Engineer: The target is bacteriohemerythrin from Desulfuromonadia: MPIIEWDKKFELGMQPFDEHHKHLVSLLNEVYDDFAGGSDREALGIVLDMLIDYAMNHFAAEELRMGLHEYPQFRQHCEEHDKFYRRIVEIQNNFHMGKGDLSLEVMNFLGSWLSEHILKSDADYGRFAVGLPPVAG

The starting design is an 83-residue minibinder: MYIEELMEIYREFREIVKKLKRNMRGSRRYKPILKYIKKEYKKIREIARNVSEGEEEEALREMREIIERLRKVVEEMIRRANQ

A model of the two together, with the target as the first chain:
């Protein structure tokens, strides 16, 4: 069972962000599958790193477009990205330094955060952006 | 667009890792290949981290060369494991 079950409700009508979100959900589910299936630490670390790298670039692309669109909740949205980034970098560092393993609690946090972020915060931006021309990003 | 092409490179890397996991997870060669892939991924991350304005296309070219080498190595190792 995936930690986030992808559904059409995640499709906000915003390309390329809908594809980014689908890939992020898929990556997180892969981290969970490796975690739950007892994958070796090396493989789990690679998938965790891929999740983080993909998320960082996705956040940068969103923030660029939100800034160009003058999205009223731009600063609040960036703060959500910053909070998530700090937490996941802490998880990543602890994992690679041998100070901590991934846990069900960590995986549930990541799942809840990503799902709620897309369905609420990104969806709010999607509603604001309806009818606006696409911009580079 | 640099960001979108970079994200595509990460997608391609992920597909290579998935192919390795799917086809070689029981093999004694799995862990050494995985370590090789991790080393090459660090090179991609380093190139991406150090890109200066105006150097994006060269950086993407370098990263795509790494991806192509990785793909060839993984495919060859899978082929040998199936012989």
């Amino acid at each position: 069972m995936p930690i986030i079950e992808w559904d059409k409700k995640f499709e906000l009508g915003m390309q390329p962000f809908d594809e980014h979100h689908k890939h992020l959900v898929s990556l997180l589910n892969e981290v969970y599958d490796d975690f739950a299936g007892g994958s070796d630490r090396e493989a789990l670390g690679i998938v965790l790193d891929m999740l983080i790298d993909y998320a960082m670039n996705h956040f940068a692309a969103e923030e660029l477009r939100m800034g160009l669109h003058e999205y009223p909740q731009f600063r609040q949205h960036c703060e959500e990205h910053d909070k998530f980034y700090r937490r996941i970098v802490e998880i990543q560092n602890n994992f690679h330094m041998g100070k901590g393993d991934l846990s069900l609690e960590v995986m549930n946090f990541l799942g809840s955060w990503l799902s709620e972020h897309i369905l609420k915060s990104d969806a709010d931006y999607g509603r604001f952006a309806v009818g606006l021309p696409p911009v580079a990003g | 667009m640099y960001i979108e092409e970079l994200m595509e490179i990460y997608r391609e890397f992920r597909e290579i890792v998935k192919k390795l996991k799917r086809n070689m997870r029981g093999s004694r060669r799995y862990k050494p290949i995985l370590k090789y892939i991790k080393k090459e991924y660090k090179k991609i991350r380093e190139i991406a981290r150090n890109v200066s304005e105006g150097e994006e296309e060269e950086a993407l070219r370098e990263m795509r060369e790494i991806i192509e080498r990785l793909r060839k190595v993984v495919e060859e190792m899978i082929r040998r494991a199936n012989q």

Where do they meet?

Analyst: The binder's first two helices lie against a largely helical site. The target offers rings at H20, H23 and Y54, nonpolar surface at L27, I46 and M50, and acids including E30, D34, E42 and D53. All structures and binding changes here are computational predictions, not measurements.

Engineer: What happens with E4F, M7L and K21H in the binder's first helix?

Analyst: This mutant is predicted to stabilize the complex and becomes the best design so far. F4 gives up a hydrogen bond to target H20 but extends its packing from P16 to F17, H20 and A61. L7 keeps methionine's target neighbors, H20, Y54, N57 and H58, while H21 loses salt bridges to target E30 and D34. Better packing may outweigh that loss, though no swap is isolated.

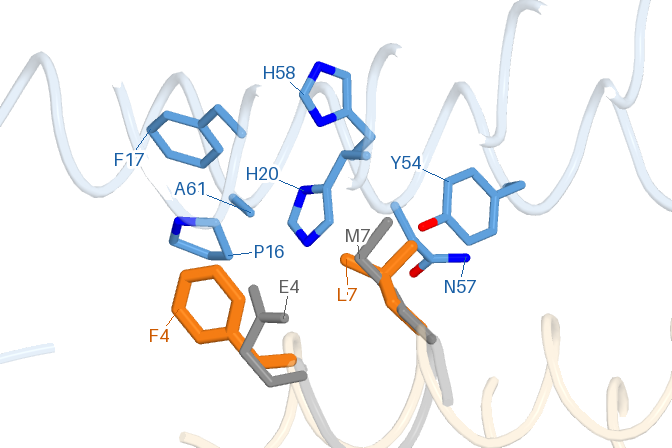
M7L and E4F near target P16, F17, H20 and Y54, with old side chains gray, new ones orange and target residues blue. Here and below, any dashes link polar atoms that lie close in one sampled model; the text goes by what most predictions agree on, which may be fewer bonds.

Engineer: Building on that, what about L7A, R11H and F13L, in the same helix?

Analyst: The predicted effect is strongly negative. L7 sat among its four neighbors, R11 touched target H23, and F13 touched target M50. The mutant cannot be placed reliably, so a gap left by the small alanine is only a possible cause.

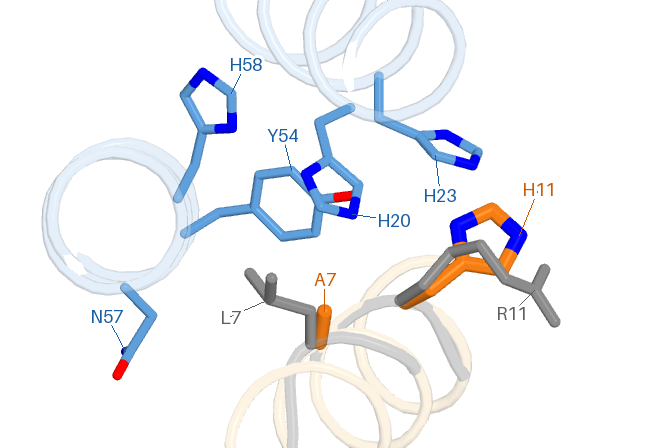
L7A and R11H laid onto the earlier pose, near target H20, H23, Y54, N57 and H58.

Engineer: And R11E alone?

Analyst: It is predicted to destabilize the complex. Glutamate still touches target H23 and adds packing and a hydrogen bond with Y54, but binder Y41 loses contact with target M50. Negative charge may suit this acidic site poorly.

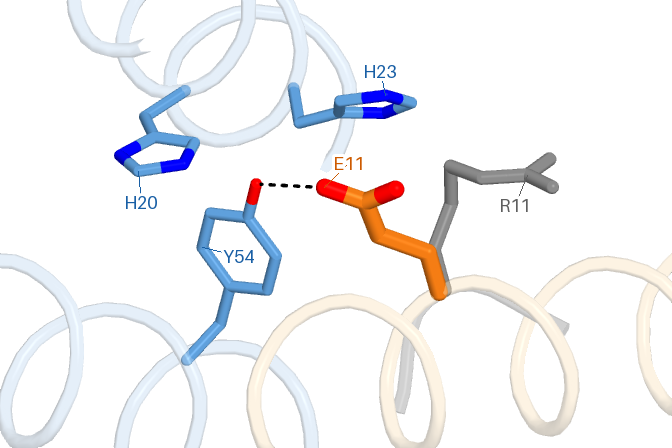
R11E beside target H20, H23 and Y54.

Engineer: What does R14H do, one turn along?

Analyst: The predicted effect is neutral, and the swap is not kept. Arginine's hydrogen bonds to target S26 and salt bridge to E30 give way to hydrogen bonds with H23 and E30. Both side chains rest against target L27 and M50, so it looks like an even trade.

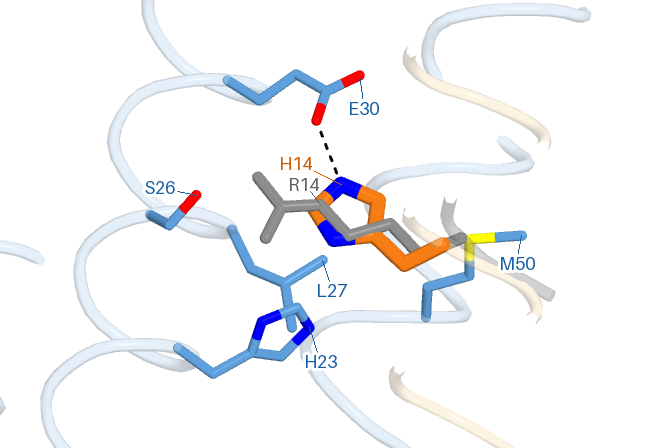
R14H among target H23, S26, L27, E30 and M50.

Engineer: Suppose R14H comes with I3L in the first helix and L34I in the second?

Analyst: The predicted effect is positive, making this the best design so far. H14 hydrogen-bonds to target H23. L3 trades target N57 for A60 while keeping A61, and I34 trades target I46 for E42 while keeping A43. Since R14H alone is neutral, the gain may come from the reshaped nonpolar side chains or from the combination.

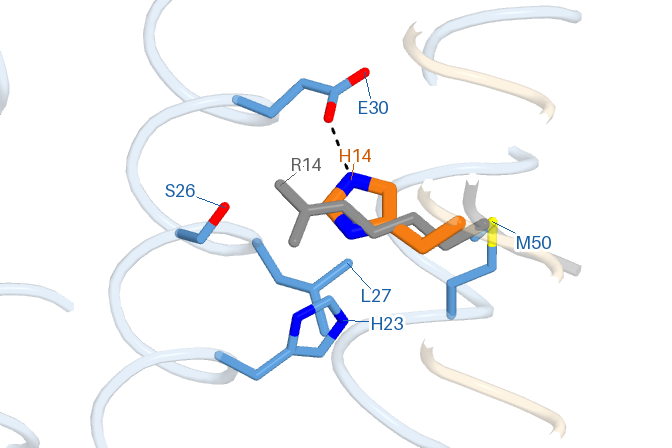
R14H with target H23, S26, L27, E30 and M50.

Engineer: How does Y41V fare, in the second helix?

Analyst: It is predicted to destabilize the complex severely. Tyrosine lies against target M50 and hydrogen-bonds to D53. Valine makes no lasting contact, presumably because it lacks both the reach and the hydroxyl.

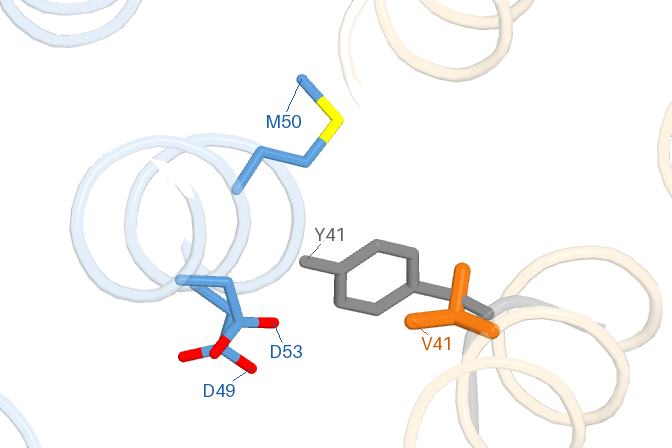
Y41V near target D49, M50 and D53.

Engineer: What about L7Q, with K31Q and I34K in the second helix?

Analyst: Their predicted effect is strongly negative. Q7 keeps leucine's neighbors and adds hydrogen bonds to target N57 and the Y54 backbone. K34 takes over K31's salt bridge to target D40, while binder K38 loses its bridge to target E42. Burying a polar amide may cost more than its hydrogen bonds repay, but any of the swaps could contribute.

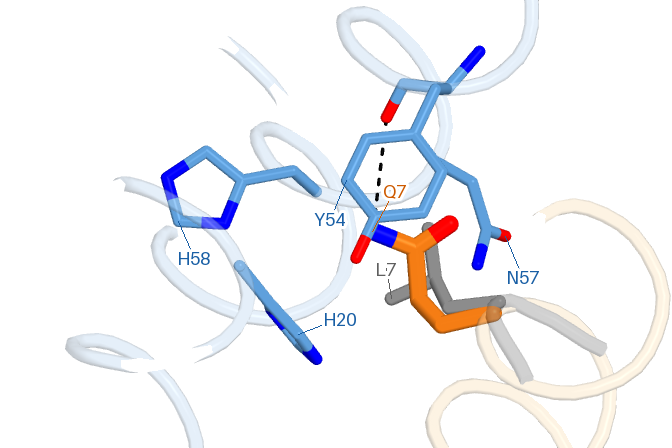
L7Q among target H20, Y54, N57 and H58.

Engineer: And K18R, I34L and M77E, one in each helix?

Analyst: Predicted stability is about unchanged, so none is kept. R18 turns a glancing contact with target E30 into a salt bridge, L34 regains target I46, and position 77 has no steady partner either way. The added contacts bring no evident benefit.

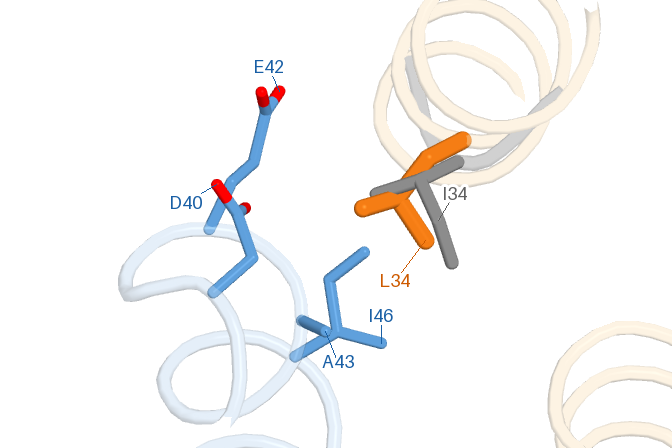
I34L beside target D40, E42, A43 and I46.

Engineer: What does Y41G do?

Analyst: That swap is predicted to destabilize the complex greatly. The contacts with target M50 and D53 vanish, and new packing elsewhere, including on target I46, does not compensate. Glycine may also loosen the helix, but valine's similar result points to the missing tyrosine.

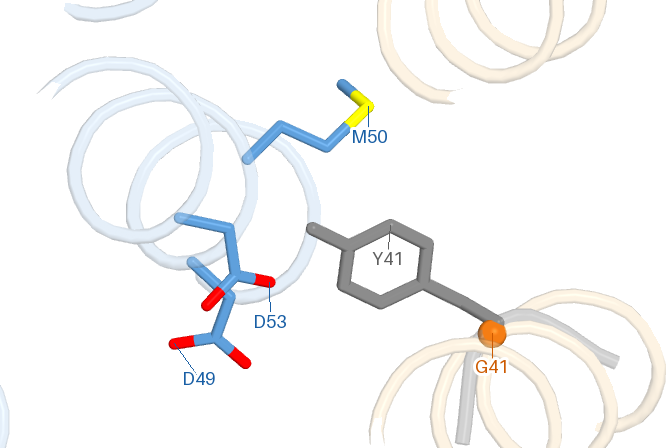
Y41G near target D49, M50 and D53.

Engineer: How about L6R, in the first helix?

Analyst: The predicted effect is sharply negative. Leucine only grazes target N57, and arginine finds no steady partner. Binder F13 loses target M50, but the contacts do not readily explain so large a change.

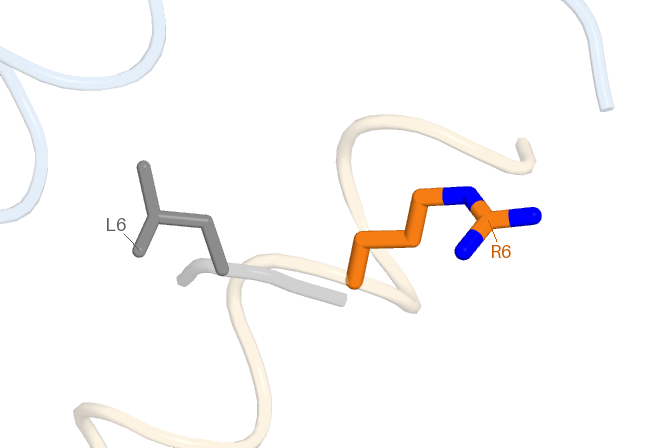
L6R with the old binder laid onto the new pose and no target residue close enough to draw.

Engineer: What comes of H14W, E15T and K31Y?

Analyst: Together they are predicted to destabilize the complex. W14 adds packing on target E30 and V47 but loses the hydrogen bond to H23. T15 drops a faint contact with that histidine, and Y31 replaces the salt bridge to target D40 with packing on D40 and E42. Bulk may be a poor substitute for these polar pairings.

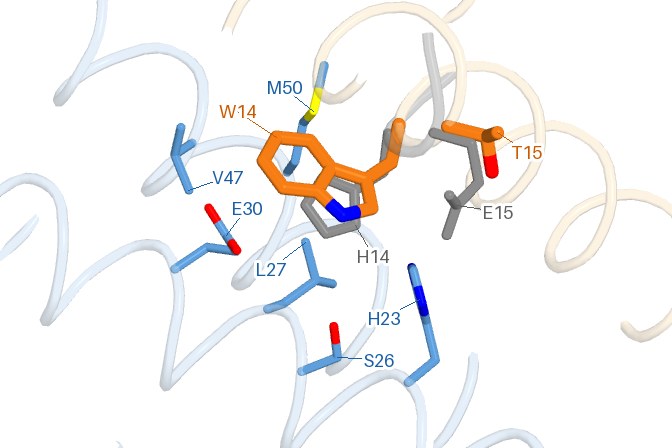
H14W and E15T near target H23, L27, E30, V47 and M50.

Engineer: And F4E and H21K, with S52E in a loop?

Analyst: This mutant is predicted to be neutral and is set aside. E4 regains its hydrogen bond to target H20 but loses most of the ring's packing. Where H21 only brushed the target, K21 bridges E30 and D34. Position 52 makes no steady contact, so the other two swaps may cancel.

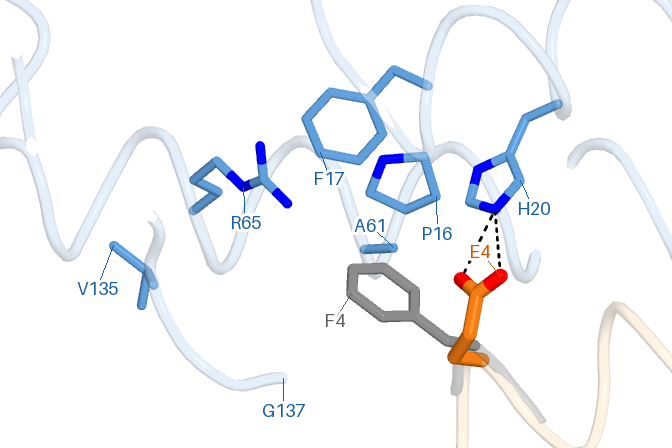
F4E near target P16, F17, H20, A61 and G137.

Engineer: What about R11E and H14L, with R25G in a loop?

Analyst: A large negative effect is predicted. E11 hydrogen-bonds to target H23 and Y54, while L14 keeps target L27 and M50 but loses H23. Position 25 has no steady partner before or after. R11E is unfavorable alone, and the other swaps seem to deepen the loss.

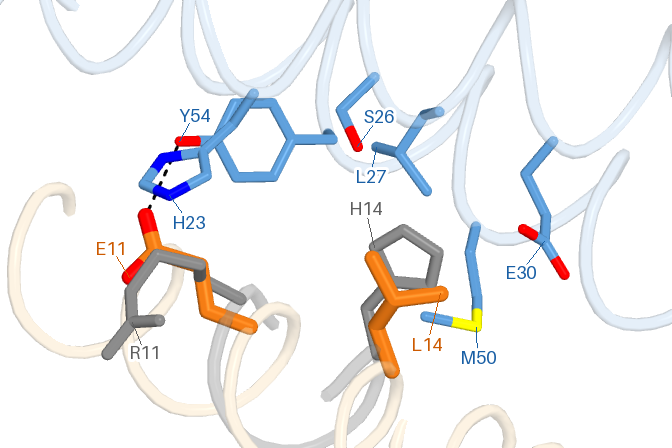
H14L and R11E near target H23, L27, M50 and Y54.

Engineer: Suppose F4E and H21K come with M1S, at the binder's tip?

Analyst: Predicted stability hardly moves, and the best design so far stands. S1 loses a marginal contact with target G137. Again E4 gives up packing around target F17 and A61, while K21 gains both salt bridges.

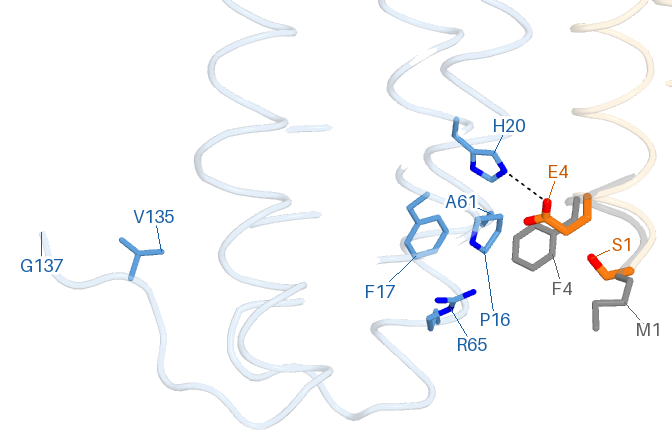
F4E and M1S near target P16, F17, H20, A61 and G137.

Engineer: And H21K by itself?

Analyst: It is predicted to stabilize the complex, giving a new best design so far. Lysine's long, charged side chain bridges target E30 and D34, apparently outweighing binder K31's lost bridge to target D40. This suggests that F4E masks the benefit in the mutants carrying both.

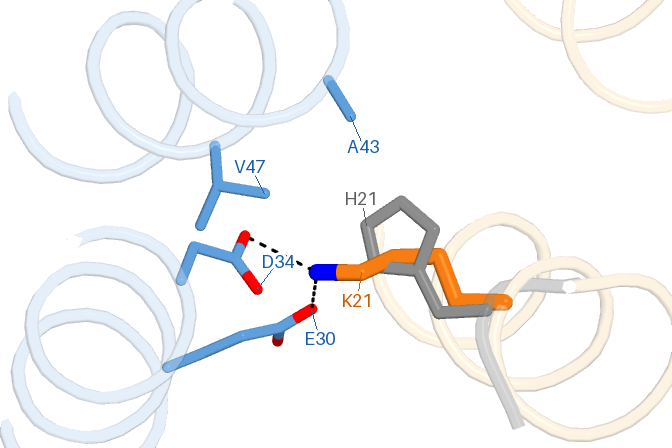
H21K beside target E30, D34, A43 and V47.

Engineer: From there, what do F4E, L7M and I34L do?

Analyst: The predicted effect is strongly negative. E4 hydrogen-bonds to target H20 but packs only against P16, M7 keeps leucine's neighbors, and L34 adds target I46. Losing the ring probably contributes, though these swaps are not separated.

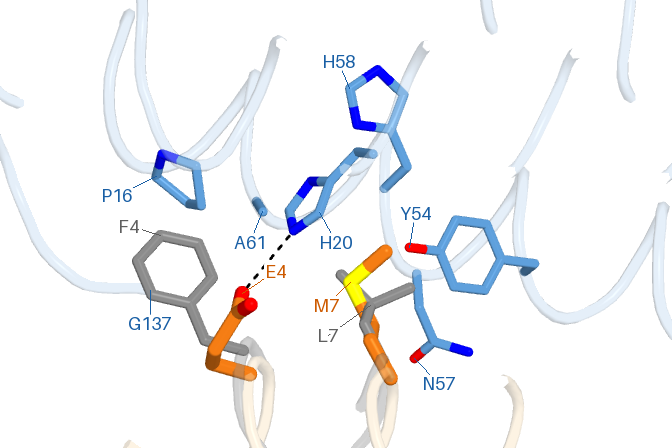
L7M and F4E near target P16, H20, Y54, N57, H58 and A61.

Engineer: Which design is best overall?

Analyst: The one produced by the lone H21K swap. It carries I3L, E4F, M7L, R14H and L34I, has its original K21 back, and is predicted to form a far more stable complex than the start: MYLFELLEIYREFHEIVKKLKRNMRGSRRYKPIIKYIKKEYKKIREIARNVSEGEEEEALREMREIIERLRKVVEEMIRRANQ

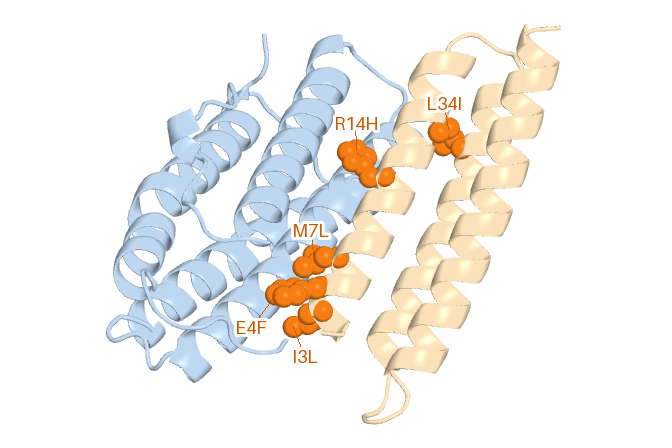
The final complex, with the target pale blue, the binder pale orange and side chains that differ from the start as orange spheres.

Engineer: What does this target want from a binder?

Analyst: The predictions favor nonpolar packing early in the first helix: phenylalanine at position 4 against target P16, F17, H20 and A61, and leucine at 7 beside target Y54 and H58. Binder L3, L7 and I34 are supported only in combinations.

Farther along, they favor polar partners: histidine or arginine at 14, hydrogen-bonding while packing against target L27 and M50, lysine at 21 for target E30 and D34, and tyrosine at 41 spanning target M50 and D53.

They disfavor small residues at binder position 41, glutamate at 11 and arginine at 6. Less certainly, they also disfavor alanine or glutamine at 7, and tryptophan or leucine at 14.